# Mutating a nanobody against a cupin domain protein

The target is a cupin type-2 domain-containing protein from Actinomycetes.

Target sequence: MSPIDLFDRAVHLLPDGTVESGERRMATDGGGWQLAVFHVDSDADVHAEHWEMHPASDEAVCCLRGSLRLYLRPDIAGAPETTVHLTAGTAFLVPRRRWHRFELDEPSDIMSIGLRGGTRQEPV

Starting nanobody, numbered sequentially along the chain: EVQLVESGGGLVQAGGSLRLSCVASGINVEDRMLAWYRQPPGNERDWVATISPDWTLYADSVKGRFTVSRDNAKNTLYLQMNSLEPEDTATYYCWDYDYKIWGQGTLVTVSS

Predicted structure:
Amino acid sequence: MSPIDLFDRAVHLLPDGTVESGERRMATDGGGWQLAVFHVDSDADVHAEHWEMHPASDEAVCCLRGSLRLYLRPDIAGAPETTVHLTAGTAFLVPRRRWHRFELDEPSDIMSIGLRGGTRQEPV
Amino acid sequence: EVQLVESGGGLVQAGGSLRLSCVASGINVEDRMLAWYRQPPGNERDWVATISPDWTLYADSVKGRFTVSRDNAKNTLYLQMNSLEPEDTATYYCWDYDYKIWGQGTLVTVSS
């Protein structure tokens, strides 16, 4: 049994406690949680021009290397955005259905854990 | 290994049309979020269009002129570009959301 290359494969955490490797995929039925790790070099790699929302679960967004900013879109027009600065060794828990987006300070390694079903995007 | 390979770029006169292709291997294009970006000479990559299983989005600059689609049997993403303008000159890239990977790009040059 070989170690899993996290930059090529995802880890799937199934409801019955099974943990397995698999391809990265946007689940359509809200099945097992996906742990995925990405190397990202630029704002385009994190689709910084879009807000994103995950309706199926909260999401853990973890910075493993580098530095980035996470923005939460306000619920009230005219209210300021919430900005979270993530550096190596830190994480933020994005509540389900909260619109958020990212911009990079530098090339980074990001880990995300969540259910991907029903993900939506909106242009900034 | 997941790979995306763009083709179909070339030189075209303003007002013309091109169809770009992005052939995927290592993943199926069905049921995925995929996008087209473009990089004008000397500039950063700009988003063009995104296709997901149940929705599509277009940048304002291309709405009504460009159409993104996929052919699951050929495992290919398409960008149909009509009414091309010199400002559309760029290297066009396809991108996969799940893996955050890019193709190598295909150059489109629109001459006046």
């Amino acid at each position: 049994m070989s170690p899993i290359d996290l930059f090529d494969r995802a880890v799937h955490l199934l409801p019955d406690g099974t943990v397995e490797s698999g391809e990265r995929r946007m689940a359509t039925d809200g099945g097992g949680w996906q742990l995925a790790v990405f190397h990202v070099d630029s704002d385009a790699d994190v689709h910084a021009e879009h807000w994103e929302m995950h309706p199926a679960s909260d999401e853990a967004v973890c910075c493993l290397r580098g530095s980035l900013r996470l923005y939460l879109r306000p619920d009230i027009a005219g209210a300021p955005e919430t900005t979270v600065h993530l550096t190596a060794g830190t994480a933020f828990l994005v509540p389900r259905r909260r619109w958020h987006r990212f911009e990079l300070d530098e090339p980074s390694d990001i880990m995300s854990i969540g259910l991907r079903g029903g993900t939506r995007q909106e242009p900034v | 290994e997941v790979q995306l390979v763009e083709s179909g770029g070339g030189l075209v006169q303003a007002g013309g049309s091109l169809r770009l292709s992005c052939v995927a291997s290592g993943i199926n294009v069905e049921d995925r979020m995929l996008a087209w970006y473009r990089q004008p000479p000397g500039n950063e990559r700009d988003w063009v269009a995104t296709i997901s299983p149940d929705w599509t989005l277009y940048a304002d600059s291309v709405k009504g002129r460009f159409t993104v689609s996929r052919d699951n049997a050929k495992n290919t993403l398409y960008l149909q570009m009509n009414s091309l303008e010199p400002e559309d000159t760029a290297t066009y890239y396809c991108w996969d959301y799940d893996y955050k990977i890019w193709g190598q790009g295909t150059l489109v040059t629109v001459s006046s």

All structures and effects on binding described here are computed by a model, not measured.

The first step is M33L, in the nanobody's CDR1 loop. The variant's predicted affinity is far lower than that of the starting design. M33 rests against the target's M26 and Q121, and with leucine there the model cannot place the nanobody reliably. Both side chains are hydrophobic, so methionine's reach and flexibility may be what this site needs. The starting design remains the parent, the best design so far, on which each step builds.

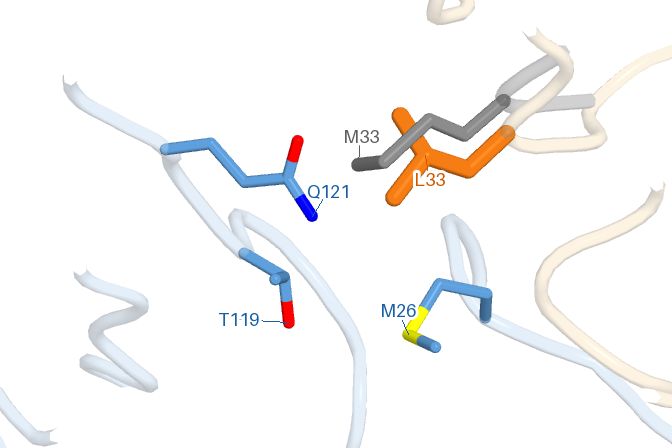
M33L beside target residues M26, T119 and Q121, with the old side chain in gray, the new one in orange and the target's residues in blue. Each close-up shows one of several predicted models, with close polar atoms joined by dashes; the text goes by what most predictions agree on, which may be fewer bonds.

Next comes I27L, also in CDR1, and the nanobody is predicted to perform much like the parent. Neither isomer makes steady contact with the target, which probably explains the indifference. A close approach between two acids, the binder's E1 and the target's D8, disappears without evident benefit, and the mutation is set aside.

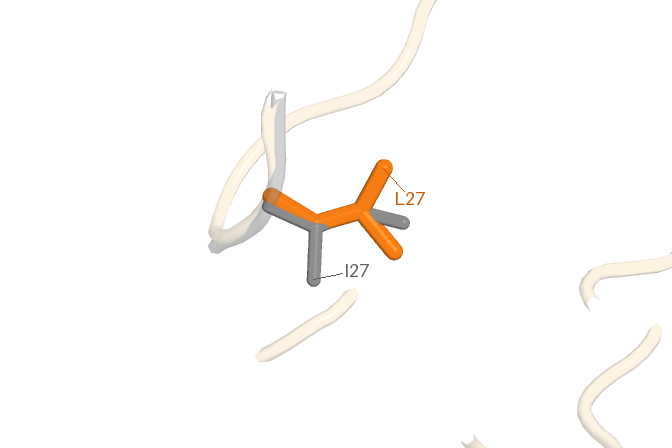
I27L, with no target residue close enough to draw.

With T50S in CDR2, the binder's modelled hold on the target tightens. Threonine grazes the target's H50 and Q121, while serine grazes its H47. Nearby, the binder's Y37 gains a hydrogen bond to target H47 and contact with A44, and the binder's M33 meets that histidine as Y97 leaves it. Removing a methyl group may let these neighbors settle better. T50S joins the parent.

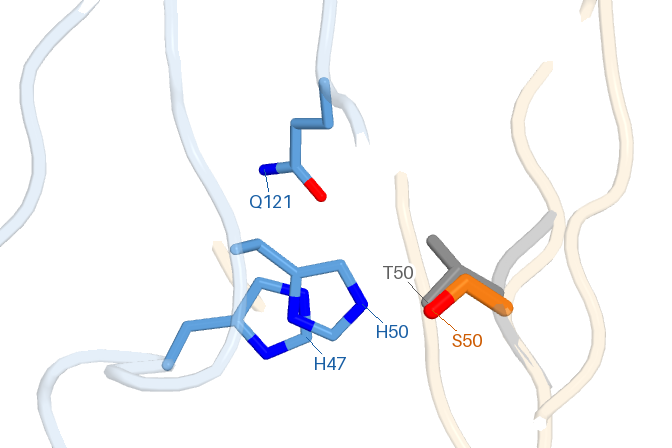
T50S with target residues H47, H50 and Q121.

Pairing L57I in CDR2 with Y97S in CDR3 gives a lower predicted affinity than the new parent's. Isoleucine keeps contact with the target's P123 but loses Q121. Serine gives up the tyrosine's hydrogen bonds to target E52 and R116 and hardly reaches M26, while the binder's M33 also loses contacts. Thinner packing is a plausible cause, though neither mutation can be singled out.

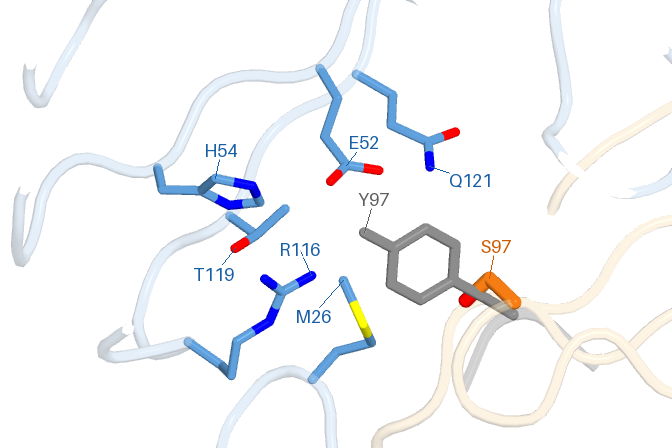
Y97S with target residues including M26, E52 and R116.

The CDR1 mutation R32S is predicted to underperform the parent by a wide margin. Arginine forms a salt bridge with the target's E23 and a hydrogen bond to the backbone of R24, although it sits near the positive R25. Serine makes no steady contact. In this parent, the arginine's attractions seem to outweigh that repulsion.

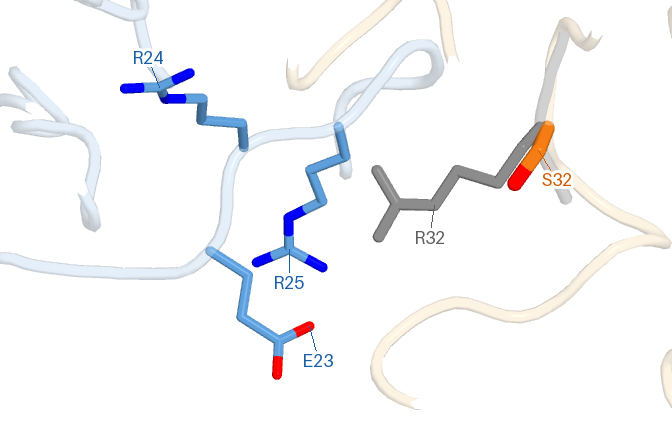
R32S with target residues E23, R24 and R25.

With Y99L in CDR3, the computed hold loosens sharply. Y99 lies along the target's R24 and hydrogen bonds to it through both backbone and side chain. The leucine variant has no dependable docking, perhaps because leucine offers neither a flat ring to lay against arginine nor a hydroxyl to reach its backbone.

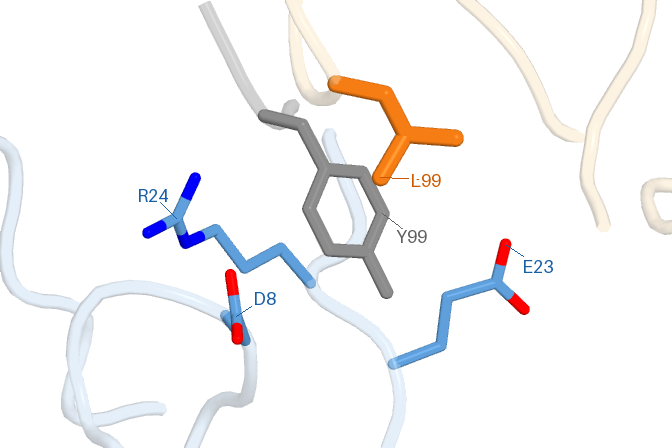
Y99L with target residues D8, E23 and R24.

The double mutant Y97I and D98E has a much lower predicted affinity than the parent. Isoleucine touches the target's H47 instead of M26, E52 and R116. Glutamate gains a salt bridge to target R116, but loses the aspartate's contact with R24 and R25 and its hydrogen bond to the M26 backbone. The new charge pair apparently cannot cover the combined losses.

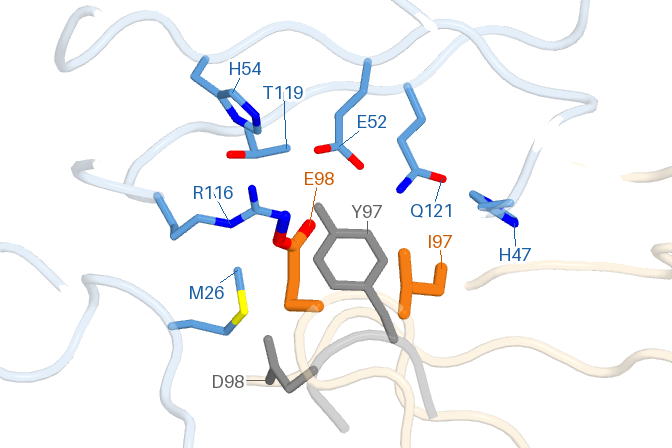
Y97I and D98E with target residues including M26, H47, E52 and R116.

Trying Y97L and Y99L together yields a binder expected to fall far short of the parent. The tyrosines had engaged the target's R24, M26, E52 and R116, and without them the model finds no convincing arrangement. Y99L alone does similar damage, so this step says little about leucine at 97.

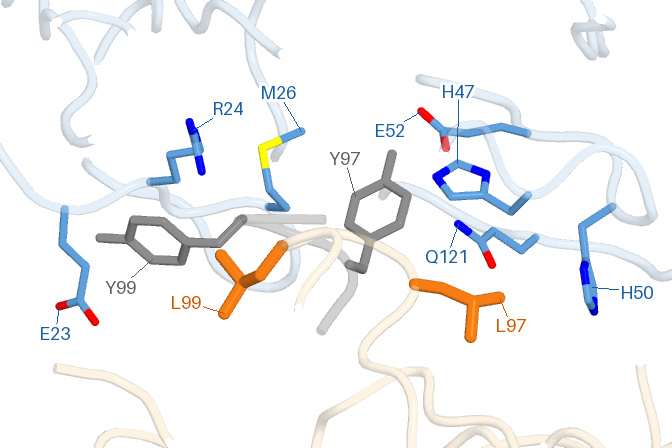
Y97L and Y99L with target residues including R24, M26 and E52.

With D54E in CDR2, the predicted hold is essentially unchanged. Aspartate only brushes the target's R120, and glutamate keeps the charge but finds no steady partner. The binder's M33 slips off target M26 at no apparent cost. The parent keeps D54.

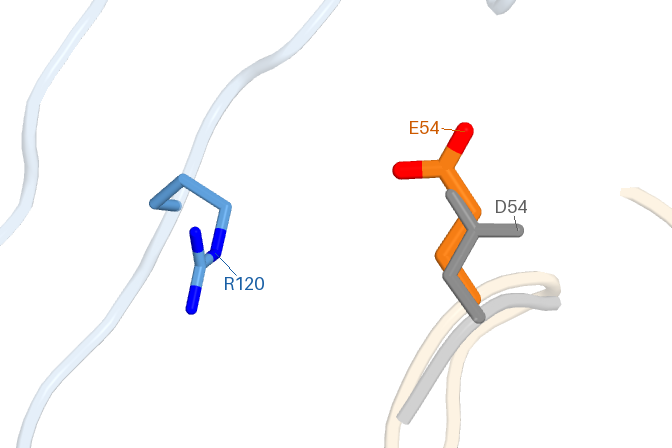
D54E with target residue R120.

For Y99S, the computed affinity is far below the parent's. The tyrosine's contacts with target R24 give way to an uncertain placement of the whole nanobody. Serine has a hydroxyl and leucine has hydrophobic bulk, yet neither substitutes, suggesting that the ring, its reach or both matter.

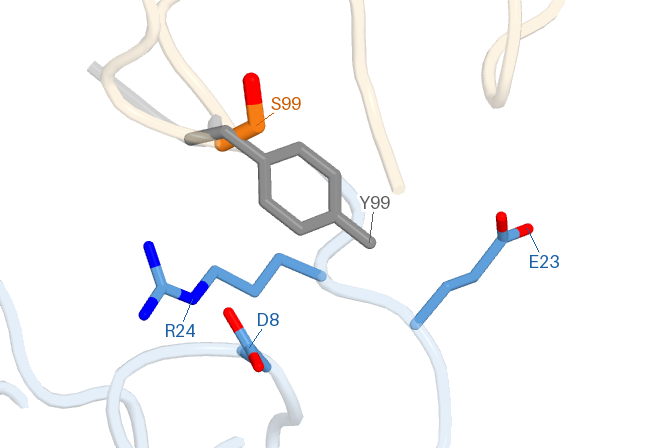
Y99S laid onto the parent's pose, with target residues D8, E23 and R24.

Combining Y97D with D98A gives a binder predicted to perform about like the parent. D97 trades the tyrosine's packing and hydrogen bonds for a salt bridge to the target's R116, while approaching the negative E52. A98 retains only the contact with target R24. The salt bridge may offset some losses, but the contacts do not fully explain the tie. Neither mutation is kept.

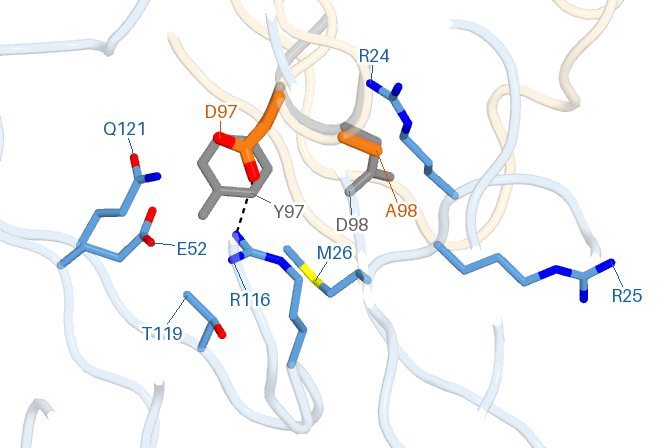
Y97D and D98A with target residues including R24, E52 and R116.

With D98S and Y99R, the modelled grip loosens greatly. The original pair lines the target's R24 to M26 loop, whereas the variant cannot be docked with confidence. Removing an acid and adding arginine beside the target's R24 and R25 may cause repulsion, although losing Y99 could be enough by itself.

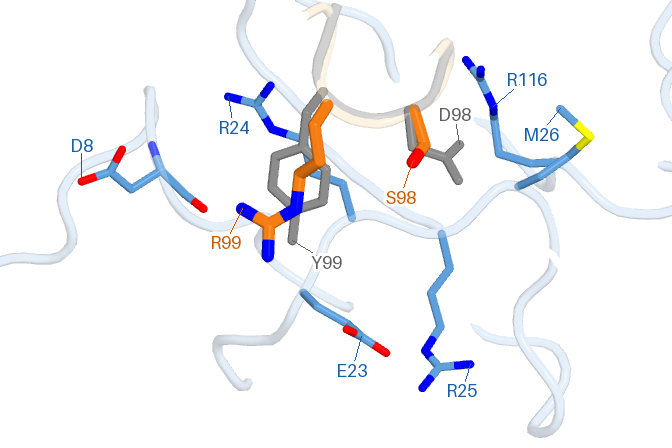
D98S and Y99R laid onto the parent's pose, with target residues including R24, R25 and M26.

A variant carrying R32S and L57F has far lower predicted affinity than the parent. R32 had held the target's E23 and R24, and L57 had rested on its Q121 and P123, but now no reliable complex emerges. Since R32S alone is costly in this parent, the phenylalanine's effect remains unknown.

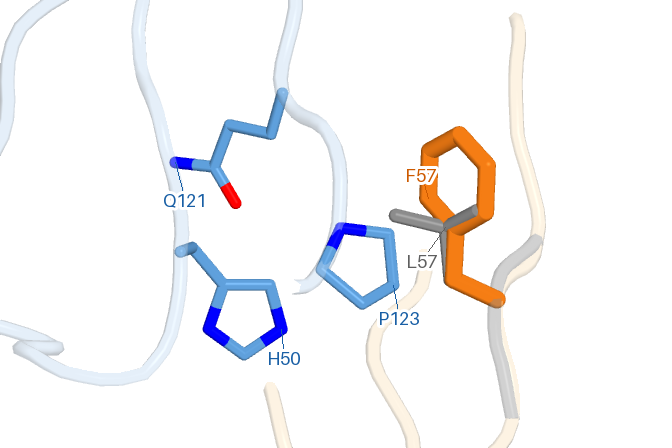
L57F laid onto the parent's pose, with target residues H50, Q121 and P123.

The next step joins S50H to Y97D, and the binder is predicted to underperform the parent badly. The model cannot settle on a placement, where previously S50 skimmed the target's H47 and Y97 bonded to its E52 and R116. Y97D was tolerated beside D98A, so crowding by histidine is a reasonable suspicion, but neither mutation is tested alone.

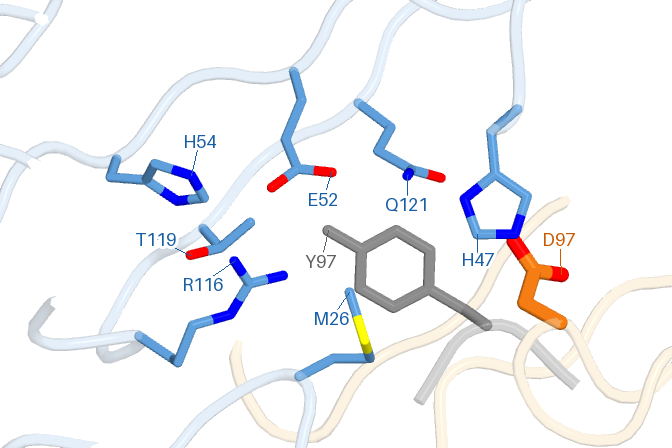
Y97D with target residues including M26, H47, E52 and R116.

With Y97F, the computed hold stays about the same. Phenylalanine loses the hydrogen bonds to the target's E52 and R116, but still lies against M26 and E52 and adds A27. The hydroxyl therefore looks dispensable when the ring remains. The parent keeps its tyrosine.

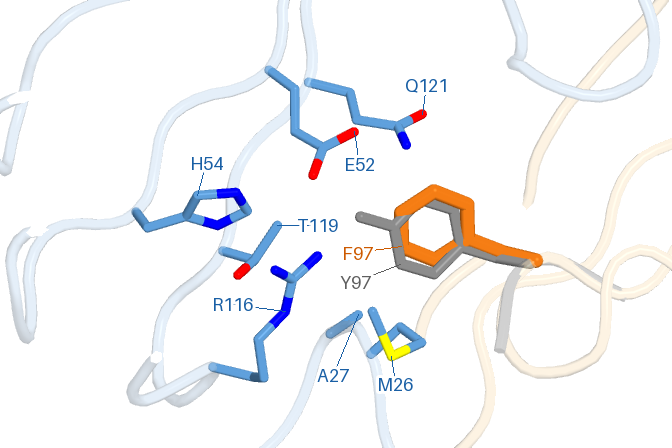
Y97F with target residues including M26, A27, E52 and R116.

The D98L variant's predicted affinity is higher than the parent's. Like aspartate, leucine contacts the target's R24, R25 and M26. The hydrogen bond to the M26 backbone goes, and leucine's own backbone bonds to target R24. Meanwhile, the binder's M33 trades target H47 for T119, and its R32 no longer crowds target R25. An acid might seem the natural partner for arginines, but their long carbon stems and the adjacent methionine can suit a hydrophobic neighbor. D98L is carried forward.

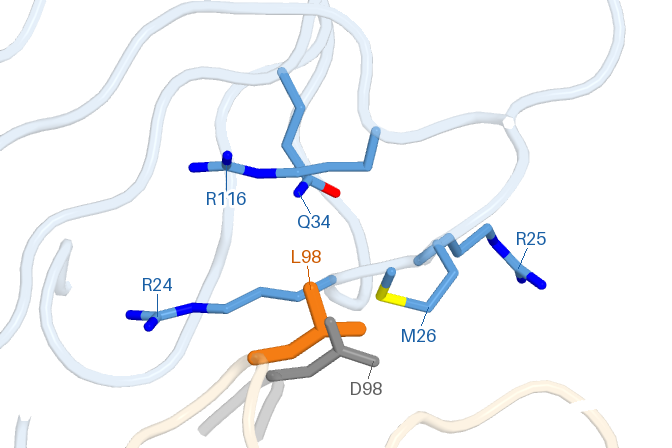
D98L with target residues including R24, R25 and M26.

Adding I27L and R32S together gives a binder predicted to outperform this parent. L27 still has no steady target contact, and S32 gives up the arginine's hydrogen bond to target R24, only skimming M26. However, the binder's D31 gains a backbone-to-backbone hydrogen bond with target M26, and its W95 bonds to the backbone of target D45, while its L57 leaves target P123. Both mutations are kept.

R32S was very costly earlier, but in the D98L parent the arginine has no steady salt bridge to target E23, so there may be less to lose. I27L could also help reshape CDR1, and this step cannot separate the two.

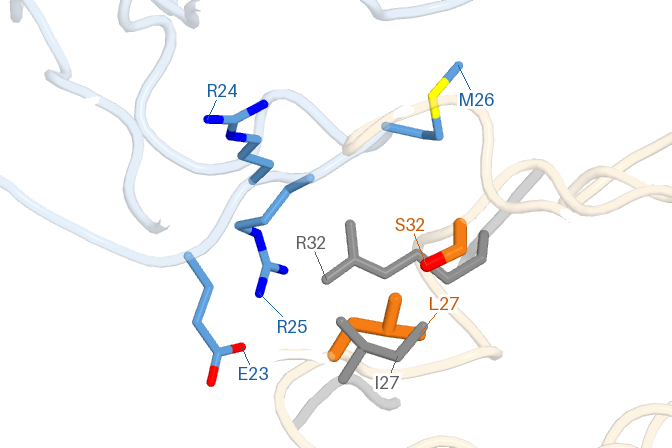
I27L and R32S with target residues E23, R24, R25 and M26.

With D54Q, the predicted hold loosens sharply. Aspartate makes only glancing contact with the target's R120 and glutamine makes no steady contact, so the contacts do not explain so large a drop. Because glutamate was tolerated in an earlier parent, a negative charge near R120 may help at a distance. D54 stays.

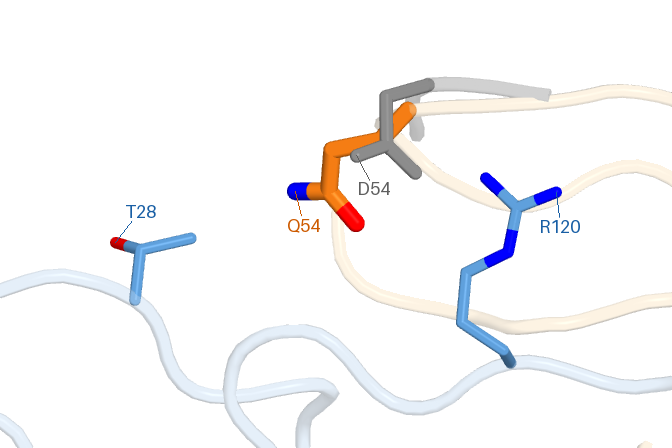
D54Q with target residues T28 and R120.

The best design overall carries I27L, R32S, T50S and D98L. It is predicted to bind far better than the starting nanobody, with a confidently modelled interface.

Final sequence: EVQLVESGGGLVQAGGSLRLSCVASGLNVEDSMLAWYRQPPGNERDWVASISPDWTLYADSVKGRFTVSRDNAKNTLYLQMNSLEPEDTATYYCWDYLYKIWGQGTLVTVSS

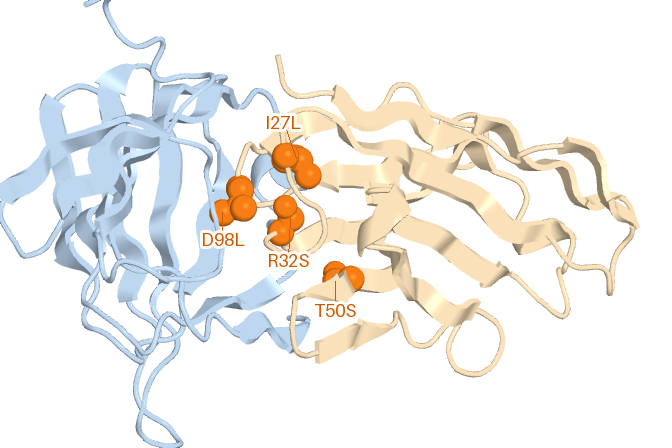
The final complex, with the target in pale blue, the binder in pale orange and the side chains changed by I27L, R32S, T50S and D98L as orange spheres.

The predictions favor a binder that fits closely around the target's R24 to M26 loop. On the nanobody, that means tyrosine at 99 against target R24, a hydrophobic leucine at 98 along the loop, and a flexible methionine at 33 reaching target M26 and Q121. The binder's D31 adds a salt bridge to target R25. Its Y37, W47, W95 and W102 cover the target's A44 to H50 region, and its W55 meets target R120 and Q121, though no step tests those residues.

Elsewhere on the binder, the predictions favor a small serine at 50 and an acid at 54. Position 97 accepts either tyrosine or phenylalanine, and aspartate when paired with D98A. Serine at 32 is favored only in the company of L27 and L98, so a mutation rejected in one parent can be worth revisiting in another. The changes they argue against are leucine at 33, a nonaromatic residue at 99, neutral glutamine at 54, and removing R32 while it still forms its salt bridge with the target's E23.